Fitting an antibody to a bacterial thiamine-binding protein

An aspartate near the end of a helix, with a second aspartate right beside it, marked this site on our target, a bacterial protein containing a thiamine-binding protein domain. The binder was an antibody Fv. All structures and binding effects here were computed, and only experiments could confirm them.

The target sequence: MLVLFSTFPVDKGESLSSEVARVIQLIDDSGLNYQTTAMGTLIEGEWDQVMALVKQCHMALRQSSRRVYTRLTIDDREGAKDQLTGKVASIETRLGKGIRK

The starting design: VH: EVQLVESGAEVKKPGASVKVSCKASGYGVLVPRIHWVRQAPGQRLEWMGWIIILFGTTKYSQKFQDRVTITRDTSASTAYMELSSLRSEDTAIYYCARPGYHSDYVSGRFTRIGLAYWGQGTLVTVSS VL: QSALTQPASVSGSPGQSITISCTGTSSDGEDYGGISWFQQHPGKAPKLMLYDDSKRPSGVSSRFSGSKSGNTASLTISGLQAEDEADYYCSSLDSGQEAVFGGGTKLTVL

Computed backbone of the complex, before any changes:
Amino acid sequence: MLVLFSTFPVDKGESLSSEVARVIQLIDDSGLNYQTTAMGTLIEGEWDQVMALVKQCHMALRQSSRRVYTRLTIDDREGAKDQLTGKVASIETRLGKGIRK
Amino acid sequence: EVQLVESGAEVKKPGASVKVSCKASGYGVLVPRIHWVRQAPGQRLEWMGWIIILFGTTKYSQKFQDRVTITRDTSASTAYMELSSLRSEDTAIYYCARPGYHSDYVSGRFTRIGLAYWGQGTLVTVSS
Amino acid sequence: QSALTQPASVSGSPGQSITISCTGTSSDGEDYGGISWFQQHPGKAPKLMLYDDSKRPSGVSSRFSGSKSGNTASLTISGLQAEDEADYYCSSLDSGQEAVFGGGTKLTVL
């Protein structure tokens, strides 16, 4: 299953980047395959794994914010694996590890 | 601020087992990856394994894989390391540790820091 | 390479600079942040002093600096002080996040 995921607090204004880093830290710690893009983070995994991680990230932001906006786009295709490939390797190298398109 | 707090010192006989706990606490709900590292007196640091608390997924050092079991309690944000069939050479301080991360908001970089957060250590003494 | 080699001991006088080497490092250490350096005082947990070969965590003195050339990483302590007397470990994480530690170097401040 491939998911495009974004979550952010709506009451933080210019301090948004620290909360984004905290979310990416949780995704990286999960061990699931992921790729950061301009529109959010692509995450690959089984349904229960991805949804547990999404919940964890959302609730982590809710501890410090009264309102959190979360978007999910889910592509669930039977038999699909390894859908994350090196689509943005040149940009990833310039911007550091963990950024993908 | 992230804190890792370990259970108290233990004295065990050869052949017994020991279970050390490591509780993660701080601001926000964190379900971190927890590493276990031991240090025998006068010896180097030895990596034993890690657990992803959210999923219970583990990886073990080949040296310890037959005797170590790492588990967790997700609701308590706590990891456990159990070492079985204890020998006198297992006398050591057992640490839990986790990676840190640095985000540079100007450049947009996200950098992994090594094992930035350590518990205080749990002394396990194995003696007859 | 899965082994990191450090000298068993180094010594220096207050105010001097000393360098501790760590050989066997991977040029492909980018998976989880290159070479880290830890300071450990007796009876204390290790403290992260450097990561990604040369970067300092918040709160670590600029007297601690690092570099890497080929398969050798180096920790340099300038303006040596009595409290710098400790054991120092280099470390890396592999692609599976398995940690590898050097044998440690005992720093004595004379």

Numbering runs sequentially along each chain, not by an antibody convention. That aspartate was the target's D29, and it formed a salt bridge with heavy R98, while its neighbor D28 paired with heavy R112. Heavy Y101 hydrogen-bonded to both. Nearby, heavy L54 and F55 lay against a largely uncharged stretch of the target. The light chain made no notable contacts.

We begin with heavy F110L, in CDR-H3, where the phenylalanine rested on the target's I24 and Q25. Provided this substitution was present, the binder's hold was predicted to tighten. Leucine kept both contacts, the pose shifted, and heavy R109 gained a salt bridge to the target's E92. A smaller, more flexible hydrophobic group may have let the loop settle more comfortably against the helix. This mutant became the working design.

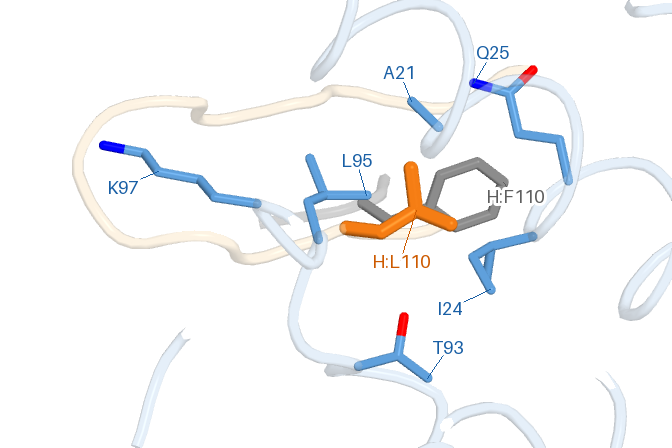
Heavy F110L near the target's I24, Q25 and L95, with the old side chain gray, the new one orange and target residues blue. These views use one predicted model apiece and draw its polar contacts as dashes; the discussion ignores those that don't recur across predictions.

Heavy R33H changed a CDR-H1 arginine that only grazed the target from D28 to G31. Modelling suggested far poorer binding, and no reliable pose emerged. Histidine is shorter and mostly neutral, so arginine's reach and charge beside two aspartates may have mattered more than its light contact implied. The arginine stayed.

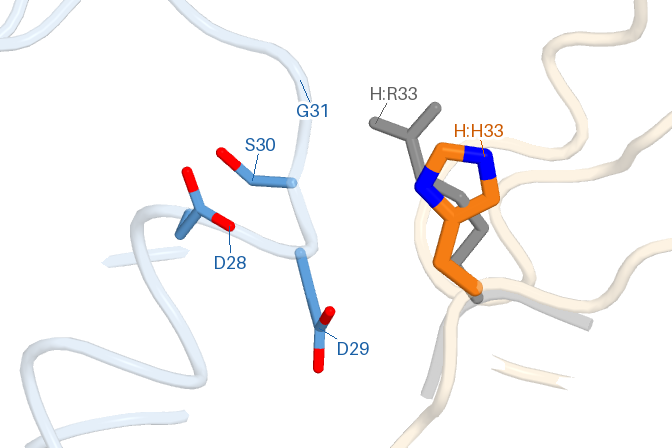
Heavy R33H beside the target's D28, D29, S30 and G31.

In CDR-H2, heavy L54Y replaced a leucine nestled against the target's A52, L53 and Q56. Predicted affinity after this substitution fell sharply, and the complex could not be modelled with confidence. A large, rigid ring probably had no room against that helix, and we kept leucine.

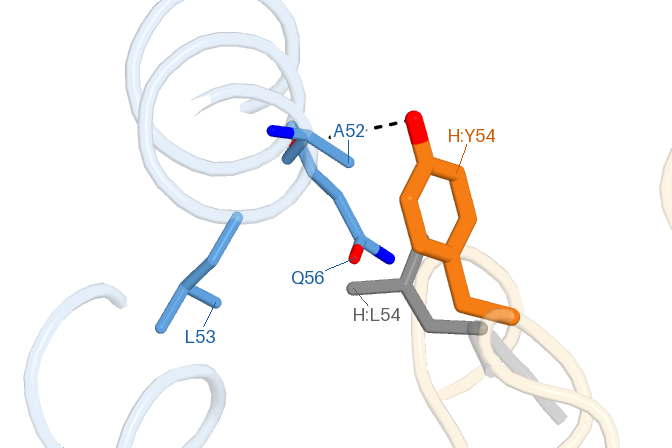
Heavy L54Y against the target's A52, L53 and Q56.

Heavy G108E put a charged side chain on a CDR-H3 glycine whose backbone hydrogen-bonded to that of the target's L95. With it, the binder's grip was expected to stay about the same. The glutamate found no lasting partner, and the bridge from heavy R109 to the target's E92 also disappeared. Both contacts were apparently dispensable, but with nothing gained the working design stood.

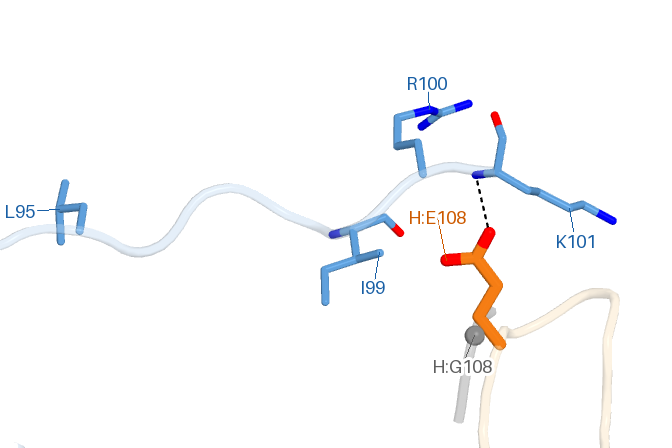
Heavy G108E with the target's L95, I99, R100 and K101.

Next door, heavy R109V removed the very arginine that paired with the target's E92. The calculation suggested essentially unchanged binding. Valine made no consistent contact, which again implied that this salt bridge added little, perhaps because water competes well for exposed charges. The substitution was not carried forward.

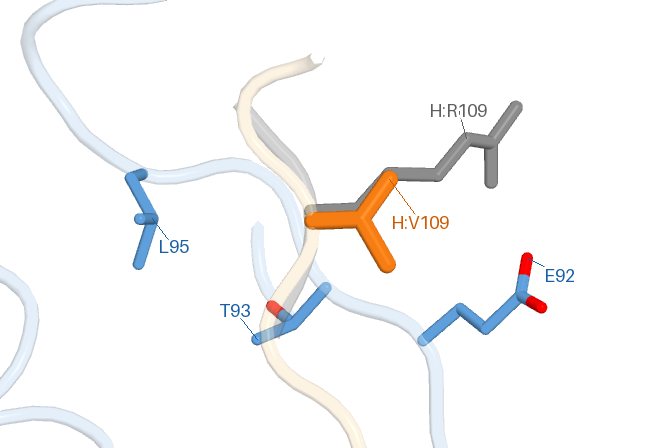
Heavy R109V near the target's E92, T93 and L95.

Heavy L54V shortened the leucine lying on the target's A52, L53 and Q56. Computed affinity was reduced. Valine still reached A52 and Q56 but lost L53. Taken with the tyrosine result, this suggested a space suited to leucine's size and shape, which valine underfilled, so leucine remained.

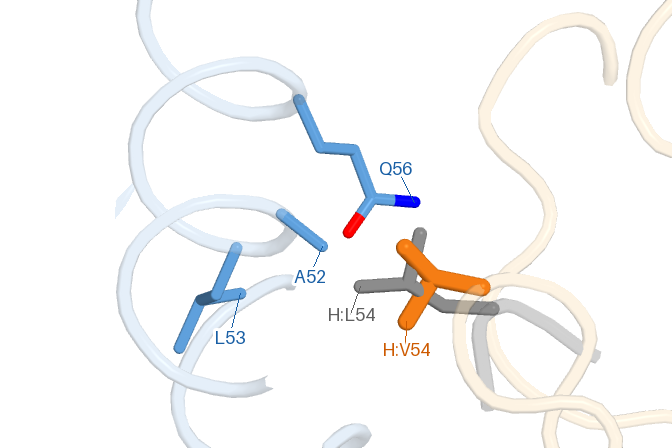
Heavy L54V facing the target's A52, L53 and Q56.

Its CDR-H2 neighbor was changed by heavy F55L, where the phenylalanine ring sat on the target's S30, L32 and Q49. With leucine there, the hold was predicted to loosen greatly, and no trustworthy pose was found. Being hydrophobic was seemingly not enough without the ring's broad, flat face. We kept phenylalanine.

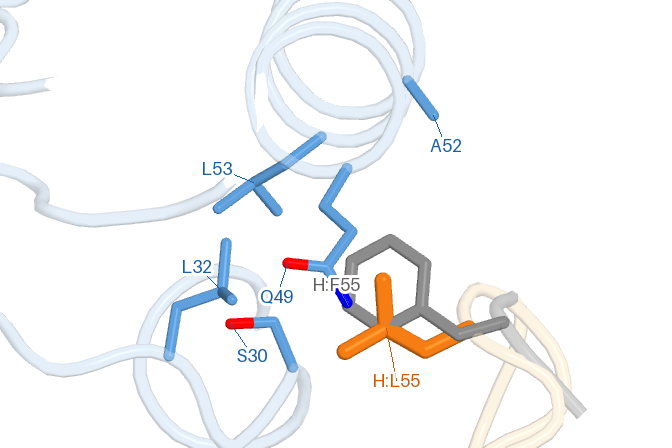
Heavy F55L among the target's S30, L32, Q49, A52 and L53.

Heavy F55Y added a hydroxyl to that same ring on the target's S30, L32 and Q49. The prediction was for poorer binding. Tyrosine preserved all three contacts and even hydrogen-bonded to the backbone of Q49. The cost of accommodating a polar group and stripping away its water may have outweighed that bond, and the mutant was set aside.

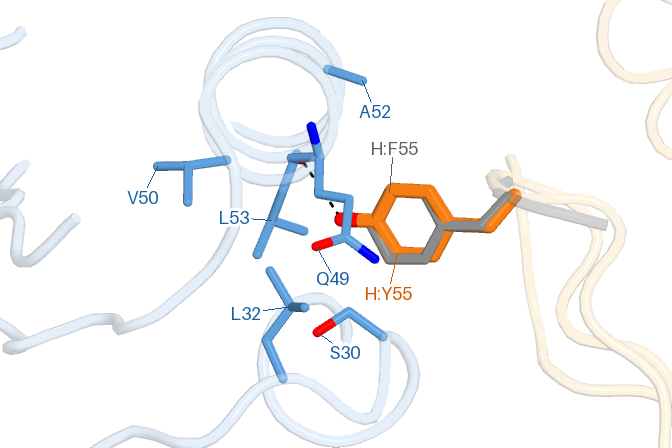
Heavy F55Y with the target's S30, L32, Q49 and neighboring residues.

Back in CDR-H3, heavy S103D altered a serine that brushed the target's A21, Q25 and L95. Expected affinity dropped steeply, with no dependable pose to inspect. Aspartate would have brought a larger, charged group to residues offering no countercharge, a plausible reason for the loss. It was not retained.

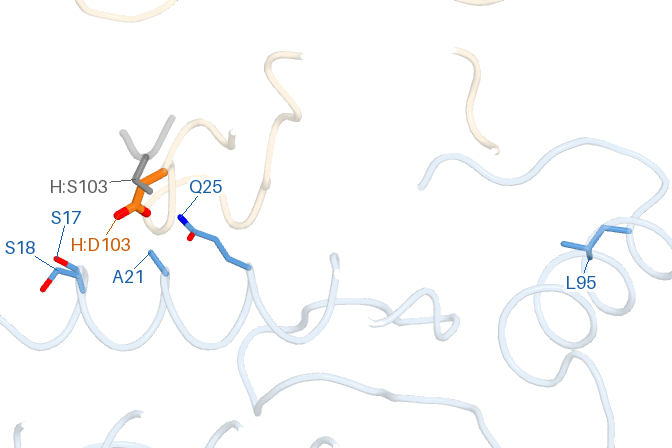
Heavy S103D near the target's S17, S18, A21, Q25 and L95.

Heavy S103A instead took the hydroxyl off that serine beside the target's A21, Q25 and L95. Provided alanine was present, the modelled hold stayed much as it was. Alanine lightly touched A21 and L95, and heavy R112 picked up a hydrogen bond to the backbone of the target's V88. The position seemed to need only something small and neutral, and serine stayed.

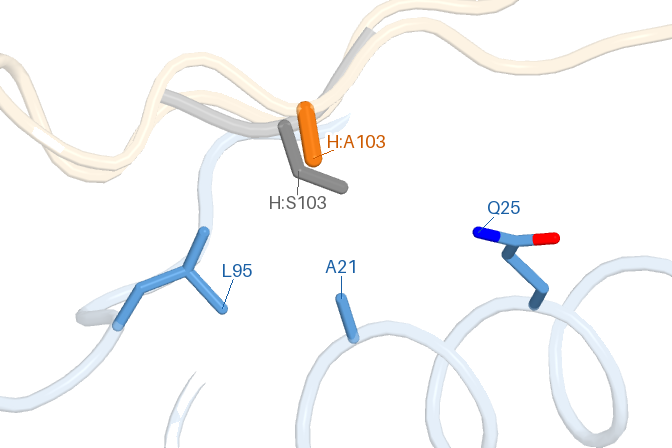
Heavy S103A beside the target's A21, Q25 and L95.

Heavy L110M revisited the leucine on the target's I24 and Q25. The model suggested comparable binding. Methionine spread further, adding the target's A21, I91, T93 and L95 and a backbone hydrogen bond with I91, while heavy R112 again bonded to the target's V88 backbone. The cost of ordering a floppier side chain may have offset the wider contact. Leucine remained in the working design.

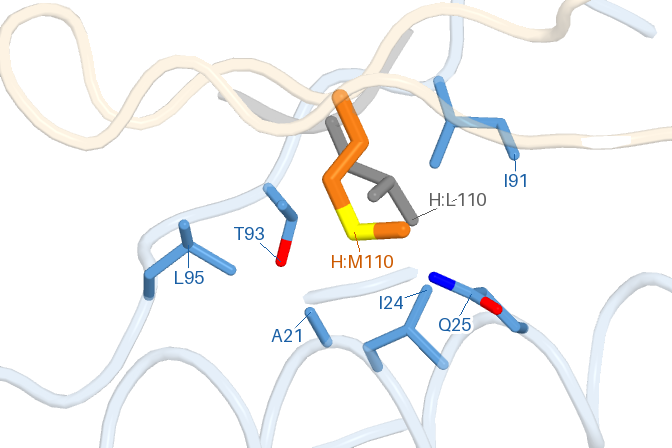
Heavy L110M amid the target's A21, I24, Q25, I91, T93 and L95.

Heavy R112Y replaced the CDR-H3 arginine that formed a salt bridge with the target's D28 and leaned on its I91. Affinity was predicted to be much lower, and the binder could not be placed with confidence. Tyrosine can pack but cannot balance a negative charge, so this salt bridge looked far more valuable than the one to the target's E92. The arginine stayed.

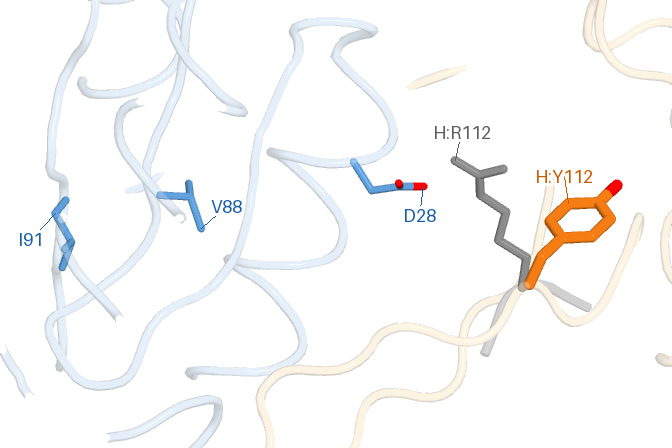
Heavy R112Y with the target's D28, V88 and I91.

Heavy F55T put a small polar residue in place of the ring on the target's S30, L32 and Q49. With threonine present, the grip was expected to weaken drastically, and no convincing pose appeared. Alongside leucine and tyrosine, this pointed to a need for a side chain both aromatic and nonpolar. Phenylalanine was retained.

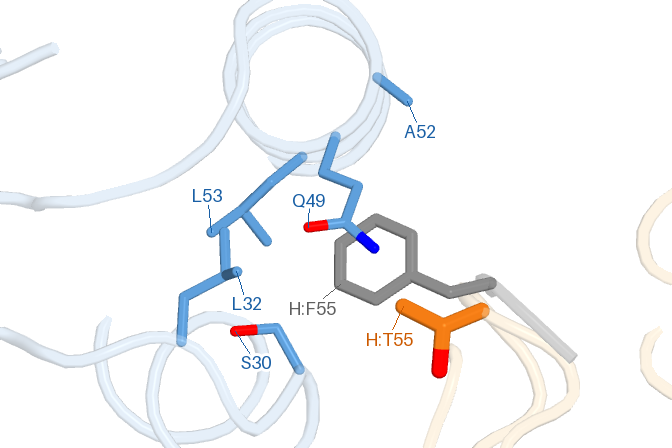
Heavy F55T near the target's S30, L32, Q49, A52 and L53.

At the base of CDR-H3, heavy R98G deleted the side chain that paired with the target's D29. The calculation pointed to far poorer binding and gave no reliable pose. Losing the charge was a likely cause, although glycine might also have loosened the foot of the loop. We kept the arginine.

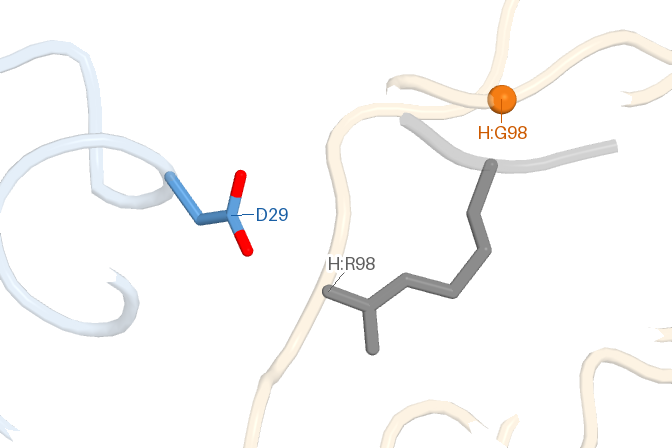
Heavy R98G opposite the target's D29.

Heavy P32A changed a CDR-H1 proline in glancing contact with the target's D29. Predicted affinity after the substitution improved. Alanine itself touched D29 just as lightly, but the pose moved, and heavy Y27 came to lie on the target's R22 and L26, hydrogen-bonding to the R22 backbone. Meanwhile heavy I52 lost its packing on the target's S30, heavy L54 on the target's L53, and heavy Y101 on the target's D28. Removing proline's backbone constraint may have freed the loop to make a favorable trade. This became the working design, with heavy F110L still in place.

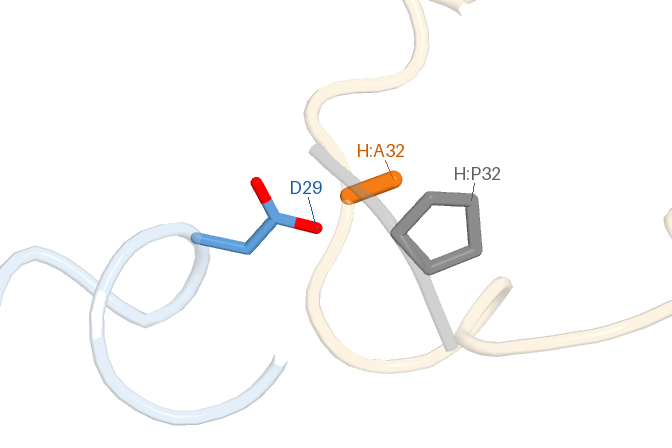
Heavy P32A beside the target's D29.

Heavy S107T added a methyl group to a CDR-H3 serine that had no regular contact with the target. Provided it was present, the hold was predicted to tighten. Threonine also stayed clear of the target, yet the pose shifted: heavy V31 settled on the target's S30 and Q56, and heavy Y101 regained its packing on the target's D28. The branched side chain may have biased the loop's shape, but the contacts did not reveal how. The substitution was kept.

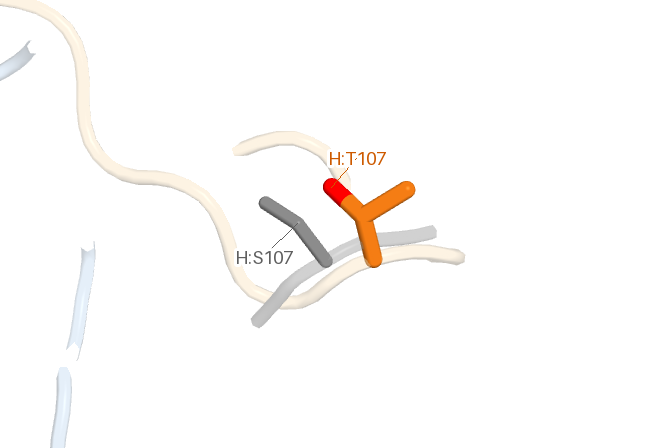
Heavy S107T, with the old binder laid onto the new pose and no target residue close enough to be drawn.

That mutant was the best design overall. It carried heavy F110L/P32A/S107T, had a confidently modelled interface, and was predicted to bind far better than the starting antibody.

The final design: VH: EVQLVESGAEVKKPGASVKVSCKASGYGVLVARIHWVRQAPGQRLEWMGWIIILFGTTKYSQKFQDRVTITRDTSASTAYMELSSLRSEDTAIYYCARPGYHSDYVTGRLTRIGLAYWGQGTLVTVSS VL: QSALTQPASVSGSPGQSITISCTGTSSDGEDYGGISWFQQHPGKAPKLMLYDDSKRPSGVSSRFSGSKSGNTASLTISGLQAEDEADYYCSSLDSGQEAVFGGGTKLTVL

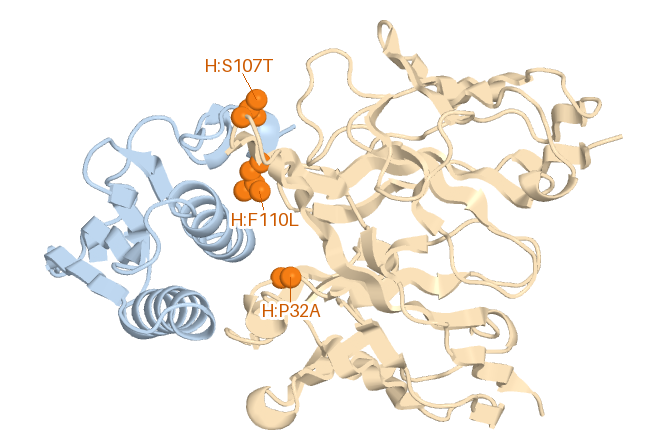
The whole final complex, target pale blue and binder pale orange, with side chains that differ from the start as orange spheres.

So what did this target want? Around its D28 and D29, the predictions favored positive charge and hydrogen bonding: heavy R112 bridging to D28, heavy Y101 bonding to both, and heavy R33 reaching the D29 backbone in the final model. They also favored keeping heavy R98, although its salt bridge was not among the main final contacts.

Beside those acids, they favored closely fitted packing: phenylalanine at heavy 55 on the target's S30, L32 and Q49, leucine at heavy 54 on its A52 and Q56, and leucine or methionine at heavy 110 on its I24 and Q25. Heavy Y27 and V31 extended the footprint over the target's L26, in a pose reached with alanine at heavy 32 and threonine at heavy 107.

The predictions argued against replacing the arginines near the aspartates, resizing heavy 54, removing or hydroxylating the ring at heavy 55, and putting an acid at heavy 103, where a small neutral residue sufficed. Heavy 108 and 109 tolerated change, and extra contacts alone did not guarantee better predicted binding.